# Designing a Nanobody for an Exposed Strand on a Cyanobacterial RNA Phosphodiesterase

How does a nanobody hold a surface that is part greasy patch, part open protein backbone? The target is the RNA 2',3'-cyclic phosphodiesterase from Cyanophyceae. Its site centers on a strand, Y169 to S174, where I171 and L172 offer oily side chains and the backbone offers hydrogen-bonding groups. Beside it lie F8, P36 and P38, while K15 adds a positive charge. A binder has to cover the oily parts without leaving polar groups unsatisfied.

Every structure and every outcome here is computed; nothing has been measured at the bench. Residues are numbered sequentially along each chain as shown.

Target: MRLFVGIFPSASMQKQLYQKADDWCGKLKTKVRLIPPPLLHLTLKFIGNVEKRRMEEVKRAFLAGVGRFSSISFQTQQIMLFPSPSQPRLVAVAIQDNPQLDSAFQFFDSAFTDFGVKSDKRPFRPHITVARSRYWQRETIQPSFFSLIEPITSISLVQSQLTPHGSVYTILESIPVDI

Starting nanobody: QVQLVESGGGLVQAGGSLRLSCAASGRTFIIGLMGWFRQAPGKEREIVGAIIRLADLTYYADSVRGRVTISRDYAQNTVYLQMNSLKPEDTAVYYCAADKKNPIPAYYPDSLFDYWGQGTQVTVSS

Co-folded model of the target and the binder:
């Protein structure tokens, strides 16, 4: 089972992110596929493929986060070519760093090290993927700043399945983020 | 082995409000996706909105966004659809639907839901 830990914005936020992505991506030379609003999310930790017999261990490690998170918000920074304009892989909305969001990242990064998943030493760059492409043309478009903010209410353990019609997610467990 | 029973339908004047309820019962409770669909005369059944239990995530069709709210009462195993600012075009049979899993699809087709209620009529007069 292919797994990650993620945060899904509210339906209202997802709609606004999609509208921003549609507008900004309309200026691209590259043909992109916009991510449908319900699939828009922030990934805290990629876990990768886990055998079914180990799923209870993964769920226990994830659920150790119950009661540990409060006062976390999404705040957008900019829409941009990610990771960079010179080597774009996707279009992302960058999310402003904050101590509570970084703490959540660190918790889950550490929690899955105990299952042999290597810690990623690169800096945490919180973002929401809003569009993808198979082929990138040279782009001169500039990032666009915008500010949307909302509280995060839950963090989820998610199964990802790739189908001929795109990704399908299934929430396996969810924990609250207190006010 | 889940039975869904809708209630709360009826006649209402344009601009009015209704609250639909869907009580789930049976040997296995639904844990996951619950949704509301509607079917107007001569039209295909369409999603109104959905709620995913594990993350308390909601979805609303563009045609009803801002006018409806889906909520759940976990103690009574019931889902609600609060509809405000009703229009004549909201006239339809409203169906409650459910699935055991918590899927997040790009859109919500009928085939995503294993269990269906019998429907409740909502009529909005001009």
């Amino acid at each position: 089972m292919r797994l990650f830990v993620g945060i899904f914005p509210s339906a209202s936020m997802q709609k606004q992110l999609y509208q921003k992505a549609d507008d900004w991506c309309g200026k691209l030379k590259t043909k992109v596929r916009l991510i449908p609003p319900p699939l828009l999310h922030l990934t805290l930790k990629f876990i990768g493929n886990v055998e079914k017999r180990r799923m209870e261990e993964v769920k226990r490690a994830f659920l150790a986060g119950v009661g540990r998170f409060s006062s976390i918000s999404f705040q957008t920074q900019q829409i941009m070519l990610f990771p960079s304009p010179s080597q774009p892989r996707l279009v992302a909305v960058a999310i402003q760093d904050n101590p509570q969001l970084d703490s959540a990242f660190q918790f889950f990064d550490s929690a899955f090290t105990d299952f042999g998943v290597k810690s990623d030493k690169r800096p945490f760059r919180p973002h929401i993927t809003v569009a993808r492409s198979r082929y990138w043309q040279r782009e001169t478009i500039q990032p666009s700043f915008f500010s949307l903010i909302e509280p995060i209410t839950s963090i989820s353990l998610v199964q990802s399945q790739l189908t001929p019609h795109g990704s399908v997610y299934t929430i396996l467990e969810s924990i609250p983020v207190d006010i | 082995q889940v039975q869904l029973v809708e209630s709360g339908g009826g006649l209402v004047q344009a601009g009015g409000s209704l609250r639909l309820s869907c009580a789930a019962s049976g040997r296995t409770f639904i844990i996951g996706l619950m949704g509301w669909f509607r079917q107007a005369p001569g039209k295909e059944r369409e999603i109104v909105g959905a709620i995913i239990r594990l993350a308390d995530l909601t979805y609303y069709a563009d045609s009803v966004r801002g006018r409806v709210t889906i909520s759940r009462d976990y103690a009574q195993n019931t889902v609600y659809l609060q509809m405000n600012s009703l229009k004549p075009e909201d006239t339809a049979v409203y169906y409650c639907a459910a699935d055991k899993k918590n899927p997040i699809p790009a859109y919500y087709p009928d085939s995503l839901f294993d269990y269906w209620g019998q429907g409740t009529q909502v009529t909005v007069s001009s």

In the starting model, the second and third binding loops (CDR2 and CDR3) do most of the work. L54, L57 and Y59 come from CDR2; N102, I104 and A106 come from CDR3. Framework residue D62 forms a salt bridge with the target's K15. Each design below changes the best design so far, which at first is this starting nanobody.

## 1. L54I/L57W

If the binder carried L54I/L57W, would its binding to the target get stronger? Both positions are in CDR2. L54 packs against the target's I171 and L172, and its backbone hydrogen-bonds to S174. L57 packs against F8.

No, it is predicted to weaken instead, by a clear margin, so the starting nanobody remains the best design so far. The model gives no reliable placement for either new side chain. Both stay hydrophobic, so a change of shape or bulk may be what hurts, but the pair can't be separated.

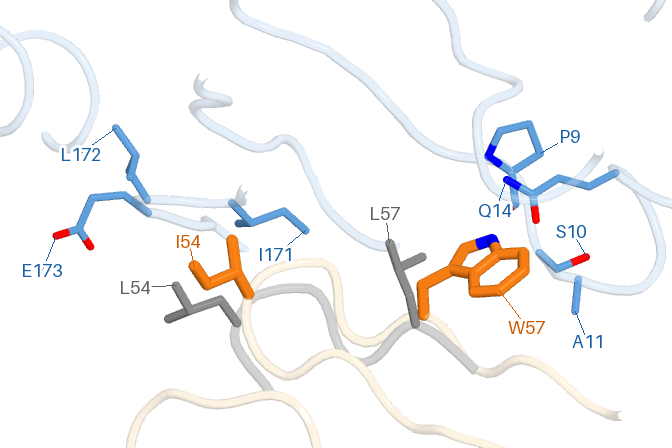
Close-up of L54I/L57W laid onto the earlier design's pose, near the target's A11, I171 and L172, with the old side chains gray, the new ones orange and the target's residues blue. These views use one predicted model apiece and draw its polar contacts as dashes; the text counts only contacts that most of the models share.

## 2. A55S/A106Y

Give me a call on A55S/A106Y: keep, cut, or indifferent? A55, in CDR2, makes only light contact with the target's S154, S156, I171 and S174. A106, in CDR3, packs against P36.

Cut; binding is predicted to worsen greatly. The best design so far is unchanged. No trustworthy pose shows where S55 or Y106 goes. Tyrosine is far larger than alanine, so crowding near P36 is a plausible cause, though A55S may share the blame.

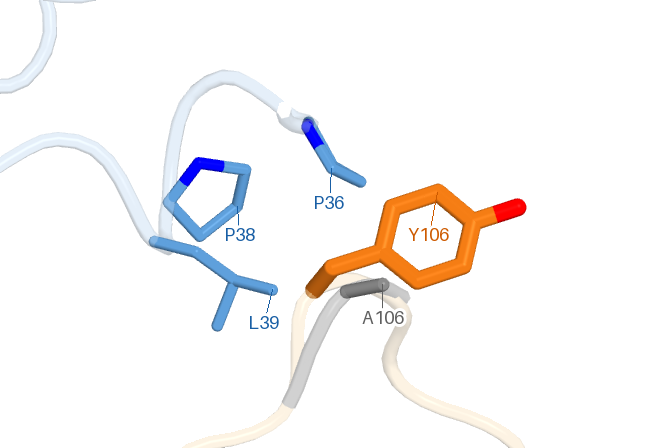
Close-up of A106Y laid onto the earlier design's pose, near the target's P36, P38 and L39.

## 3. I104F/A106V

If I104F/A106V were made, would binding to the target suffer? Both mutations fall in CDR3. I104 packs against the target's F8, P38 and I171, and its backbone pairs with that of Y169. A106 packs against P36.

Yes, binding is predicted to suffer badly, and the design is set aside. The new contacts can't be read with confidence. Both replacements are hydrophobic but larger, which suggests that added size is poorly tolerated in at least one of these places.

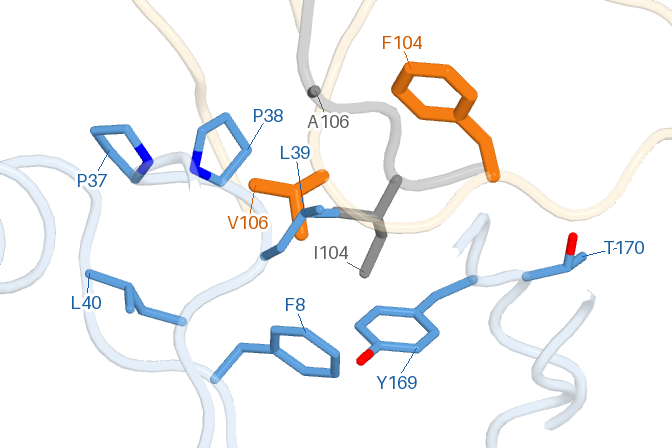
Close-up of I104F/A106V laid onto the earlier design's pose, near the target's F8, P38 and Y169.

## 4. N102R

We are trying to decide which designs to keep, so may I ask whether the N102R variant of the binder should bind the target worse than the best design so far? N102 is in CDR3, where its backbone pairs with the backbone of the target's I171.

Yes, it is predicted to be much worse, so N102 stays. This mutation stands alone, so the loss belongs to it. The model is unsure of R102's contacts. Arginine is longer than asparagine and carries a positive charge, and either trait could disturb the fit beside the strand.

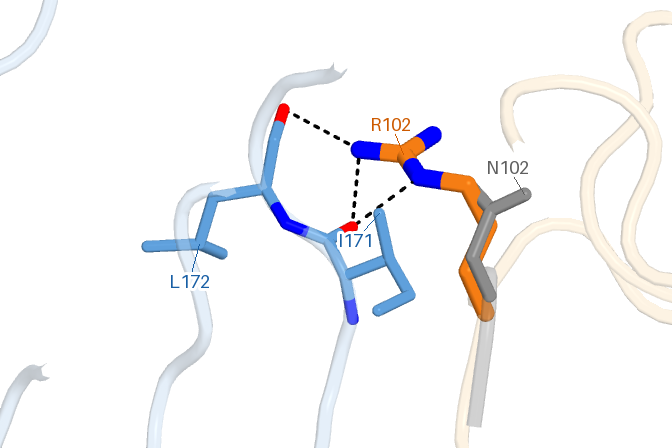
Close-up of N102R near the target's I171 and L172.

## 5. Y59N/A106D

If the binder carried Y59N/A106D, would its binding to the target get stronger? Y59, in CDR2, packs against the target's P38. A106, in CDR3, packs against P36.

No, a large loss of binding is predicted, and the best design so far stands. Neither new residue has a dependable modelled position. The two mutations replace an aromatic and a small nonpolar side chain with polar or charged ones, probably a poor match for prolines. Which one costs more is unknown.

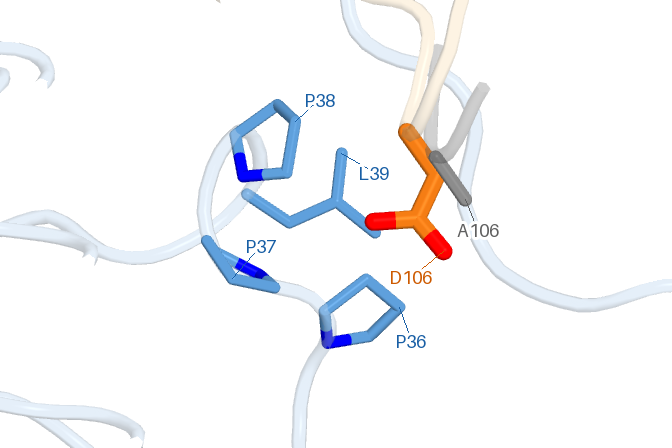
Close-up of A106D laid onto the earlier design's pose, near the target's P36, P38 and L39.

## 6. N102Y

Give me a call on N102Y: keep, cut, or indifferent? The position is again N102 in CDR3, whose backbone pairs with that of the target's I171. This time the newcomer is aromatic and uncharged.

Cut; binding is predicted to worsen greatly, and N102 is retained. The modelled contacts of Y102 are too uncertain to interpret. Since tyrosine has no charge, charge alone can't account for the losses seen here. Tyrosine and arginine are both much bulkier than asparagine, so size is the simpler shared suspect.

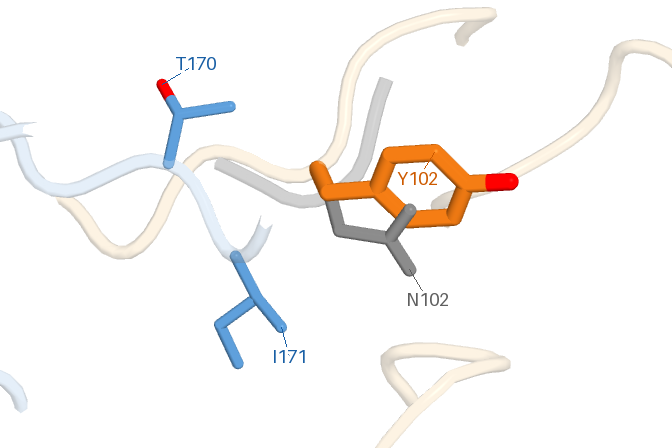
Close-up of N102Y near the target's T170 and I171.

## 7. I104L

If I104L were made, would binding to the target suffer? I104 sits in CDR3 with its side chain against the target's F8, P38 and I171 and its backbone paired with Y169. Leucine has the same number of atoms and is just as oily, but it branches at a different point.

Yes, binding is predicted to suffer, plainly though not drastically, so I104 is kept. The new contacts aren't resolved with confidence. Because size and greasiness barely change, the likely lesson is that the shape of the side chain matters here.

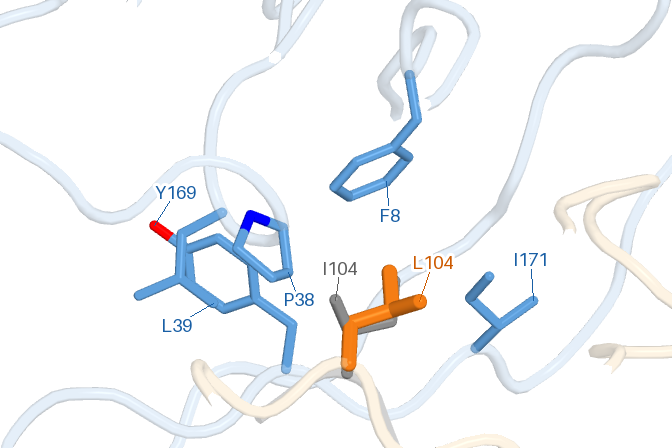
Close-up of I104L near the target's F8, P38 and I171.

## 8. L54H/Y59F

We are trying to decide which designs to keep, so may I ask whether the L54H/Y59F variant should bind the target worse than the best design so far? Both residues are in CDR2. L54 packs against the target's I171 and L172, with a backbone hydrogen bond to S174, and Y59 packs against P38.

Yes, it is predicted to be much worse, and it isn't carried forward. No clear pose emerges for H54 or F59. Histidine is more polar than leucine and so a weaker match for an oily patch, but Y59F, which removes a hydroxyl, could also contribute.

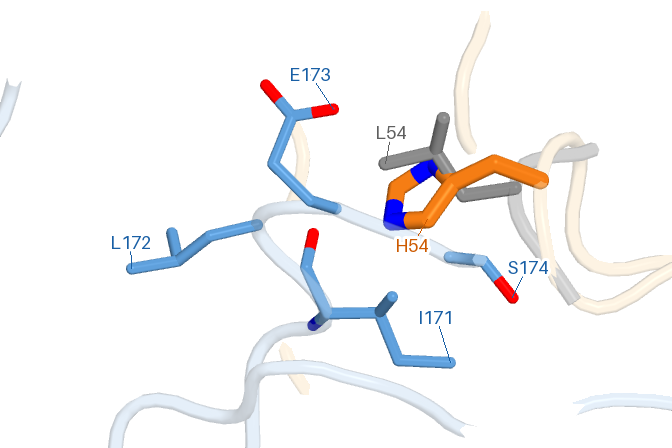
Close-up of L54H laid onto the earlier design's pose, near the target's I171, L172 and S174.

## 9. D110E

If the binder carried D110E, would its binding to the target get stronger? D110 lies late in CDR3 and has no steady contact with the target. The mutation keeps the negative charge and lengthens the side chain slightly.

Yes, it is predicted to get stronger, by a clear margin, and D110E becomes part of the best design so far. E110 has no steady target contact either, so the interface doesn't explain the gain. An indirect effect on the loop is possible but not shown.

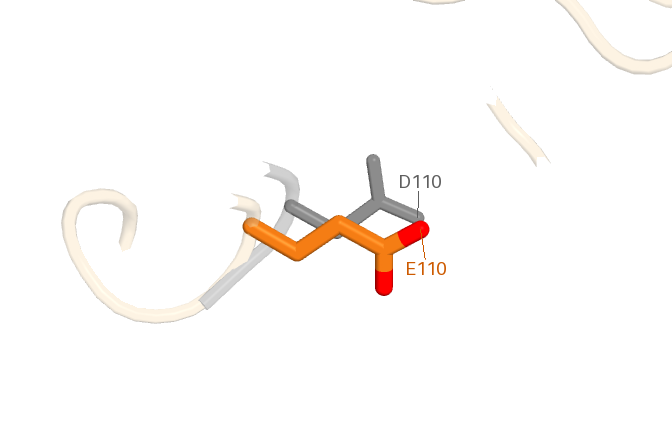
Close-up of D110E, with no target residue close enough to be drawn.

## 10. P103I/Y107H

Give me a call on P103I/Y107H: keep, cut, or indifferent? Both are in CDR3. P103 grazes the target's Y169 and T170, while Y107 has no steady target contact.

Keep; binding is predicted to improve clearly, and both mutations join the best design so far. I103 still makes only light contact, now reaching V168 as well as Y169 and T170. H107 touches nothing steadily, and A55 loses a backbone hydrogen bond to S174. A larger oily side chain at 103 may help, but the two mutations aren't tested apart.

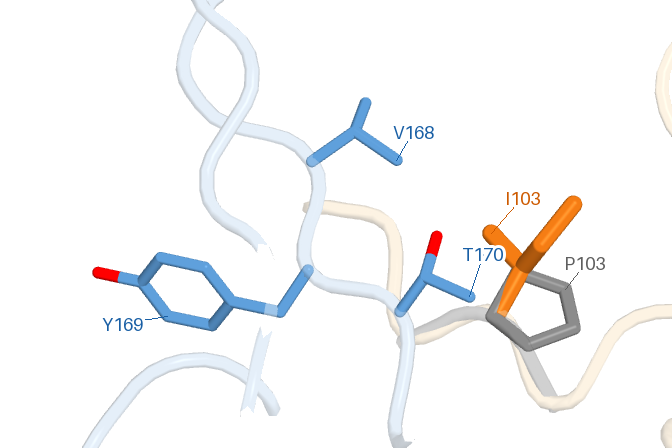
Close-up of P103I near the target's V168, Y169 and T170.

## 11. L57S/N102R

If L57S/N102R were made, would binding to the target suffer? In the current best design, L57 of CDR2 packs against the target's F8. N102 of CDR3 pairs with the I171 backbone and also packs against that residue.

Yes, a severe loss is predicted, so both original residues stay. Their replacements have no well-defined modelled contacts. Serine is small and polar, a weak partner for F8. Yet N102R does great harm by itself in the starting nanobody, so this result says little about L57S.

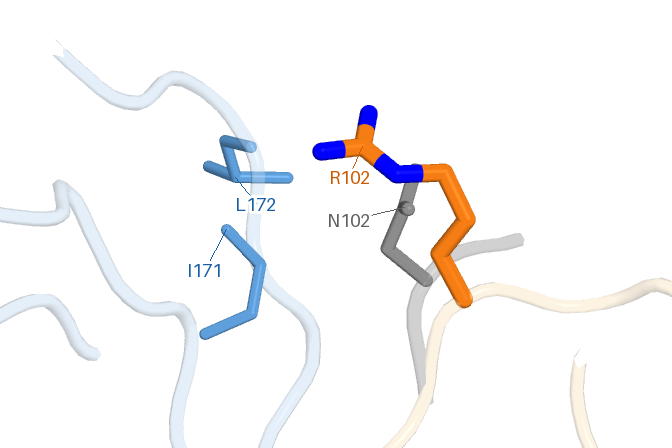
Close-up of N102R near the target's I171 and L172.

## 12. N102R

We are trying to decide which designs to keep, so may I ask whether the N102R variant, now built alone on the improved binder, should bind the target worse than the best design so far? N102 still pairs with the backbone of I171 and packs against it.

Yes, much worse, according to the prediction, and N102 stays. Here the pose is readable, and it looks attractive. R102 keeps both contacts with I171, and its side chain adds a hydrogen bond to the backbone of L172. Elsewhere, Y60 packs against A11 and I103 against V168. These contacts don't explain the loss; a fuller contact list needn't mean a better binder.

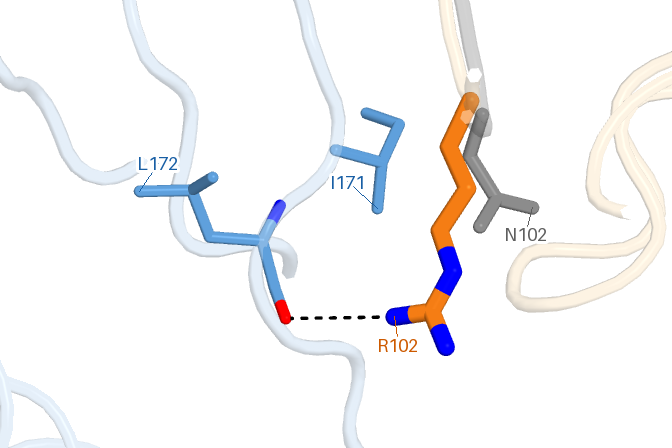
Close-up of N102R near the target's I171 and L172.

## 13. I30S/N102R

If the binder carried I30S/N102R, would its binding to the target get stronger? I30, in CDR1, has no steady target contact. N102 holds I171 through backbone pairing and packing.

No, it is predicted to weaken greatly, and the best design so far is unchanged. S30 remains without steady contact. R102 keeps the backbone pairing, and its side chain hydrogen-bonds to the I171 backbone, but its packing there is gone. L54 also stops packing on I171, while Y60 gains A11. Lost oily contact may contribute, though N102R is damaging even without I30S.

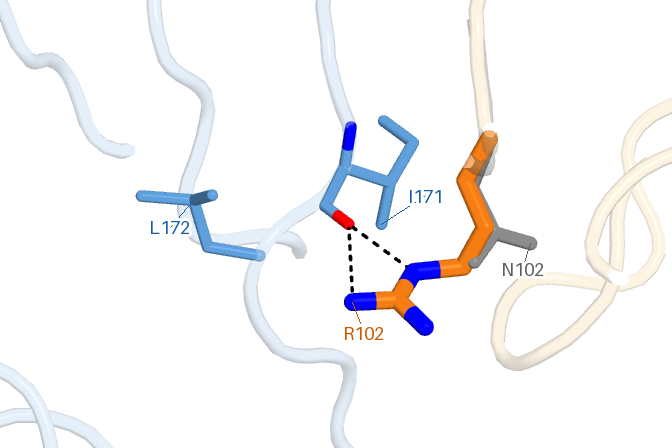
Close-up of N102R near the target's I171 and L172.

## 14. P105A/P109S

Give me a call on P105A/P109S: keep, cut, or indifferent? Both prolines are in CDR3. P105 lightly touches the target's P38, L39 and V168, and P109 has no steady target contact.

Keep; binding is predicted to improve clearly, and the pair enters the best design so far. A105 makes the same light contacts, and S109 still has none. L54, in CDR2, now also packs against E173. Removing prolines generally frees a backbone, which might let the loop settle better, but neither mutation can claim the credit alone.

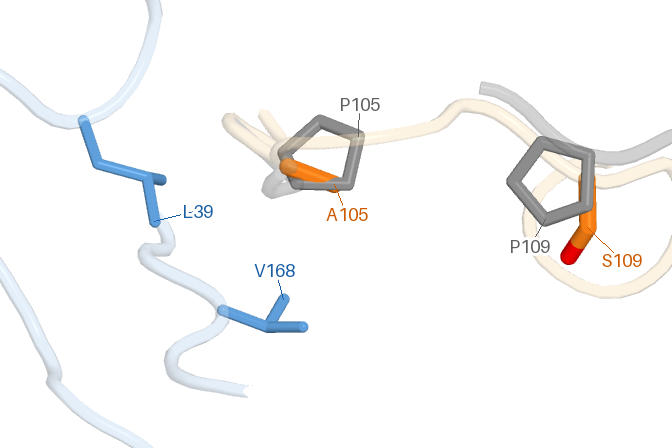
Close-up of P105A/P109S near the target's L39 and V168.

## 15. K101E/E110D

If K101E/E110D were made, would binding to the target suffer? K101, in CDR3, packs against the target's T170. E110 has no steady target contact, and this mutation returns it to the original aspartate.

No, it is predicted to hold steady, so the best design so far keeps K101 and E110. E101 only grazes T170, and D110 touches nothing steadily. The reduced contact at 101 carries no visible net cost, but two opposing effects could be canceling out.

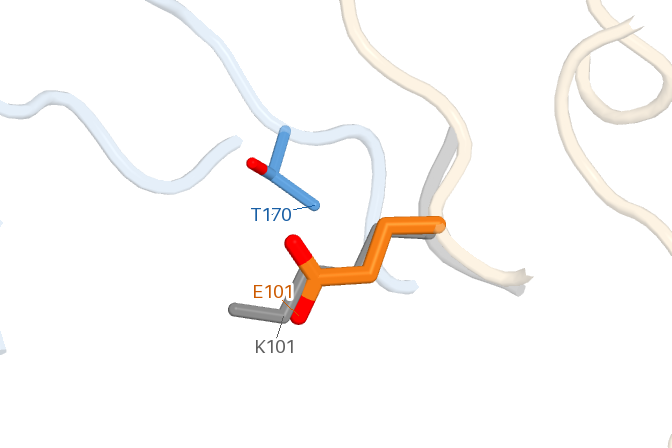
Close-up of K101E near the target's T170.

## What this target wants from a binder

The overall best design carries P103I, P105A, Y107H, P109S and D110E, and is predicted to bind far better than the starting nanobody. Its modelled interface earns moderate confidence.

Final nanobody: QVQLVESGGGLVQAGGSLRLSCAASGRTFIIGLMGWFRQAPGKEREIVGAIIRLADLTYYADSVRGRVTISRDYAQNTVYLQMNSLKPEDTAVYYCAADKKNIIAAHYSESLFDYWGQGTQVTVSS

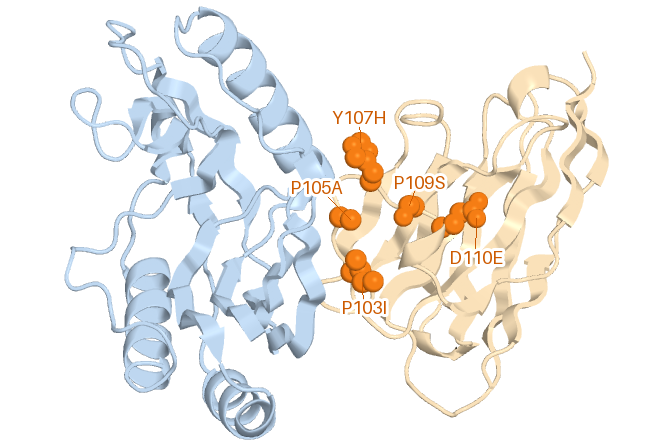
The whole final complex, target pale blue and binder pale orange, with the side chains that differ from the start as orange spheres.

The predictions favor a compact, oily core set against the strand. I104 is its center, covering F8, P38, Y169 and I171 while its backbone pairs with Y169. Even leucine is a step down there, and phenylalanine fares badly in company with A106V. At 102, the advice is to keep asparagine: arginine and tyrosine each cause a large predicted loss alone, even when arginine appears to gain hydrogen bonds.

Around that core, the safer choices are leucine at 54 for I171, leucine at 57 for F8, tyrosine at 59 for P38 and small alanine at 106 for P36. Every change tried at these four positions accompanies a predicted loss, but always alongside another mutation, so this advice is less certain. Near K15, the final model places R65, a like charge; no design tests whether changing it would help.

The predicted gains come from CDR3 residues that touch the target lightly or not at all. Of these, only D110E is shown to help by itself, and its benefit isn't apparent when it is reversed together with K101E. The predictions therefore favor leaving the core alone, avoiding bulk at 102 and probably at 106, and exploring the supporting parts of CDR3.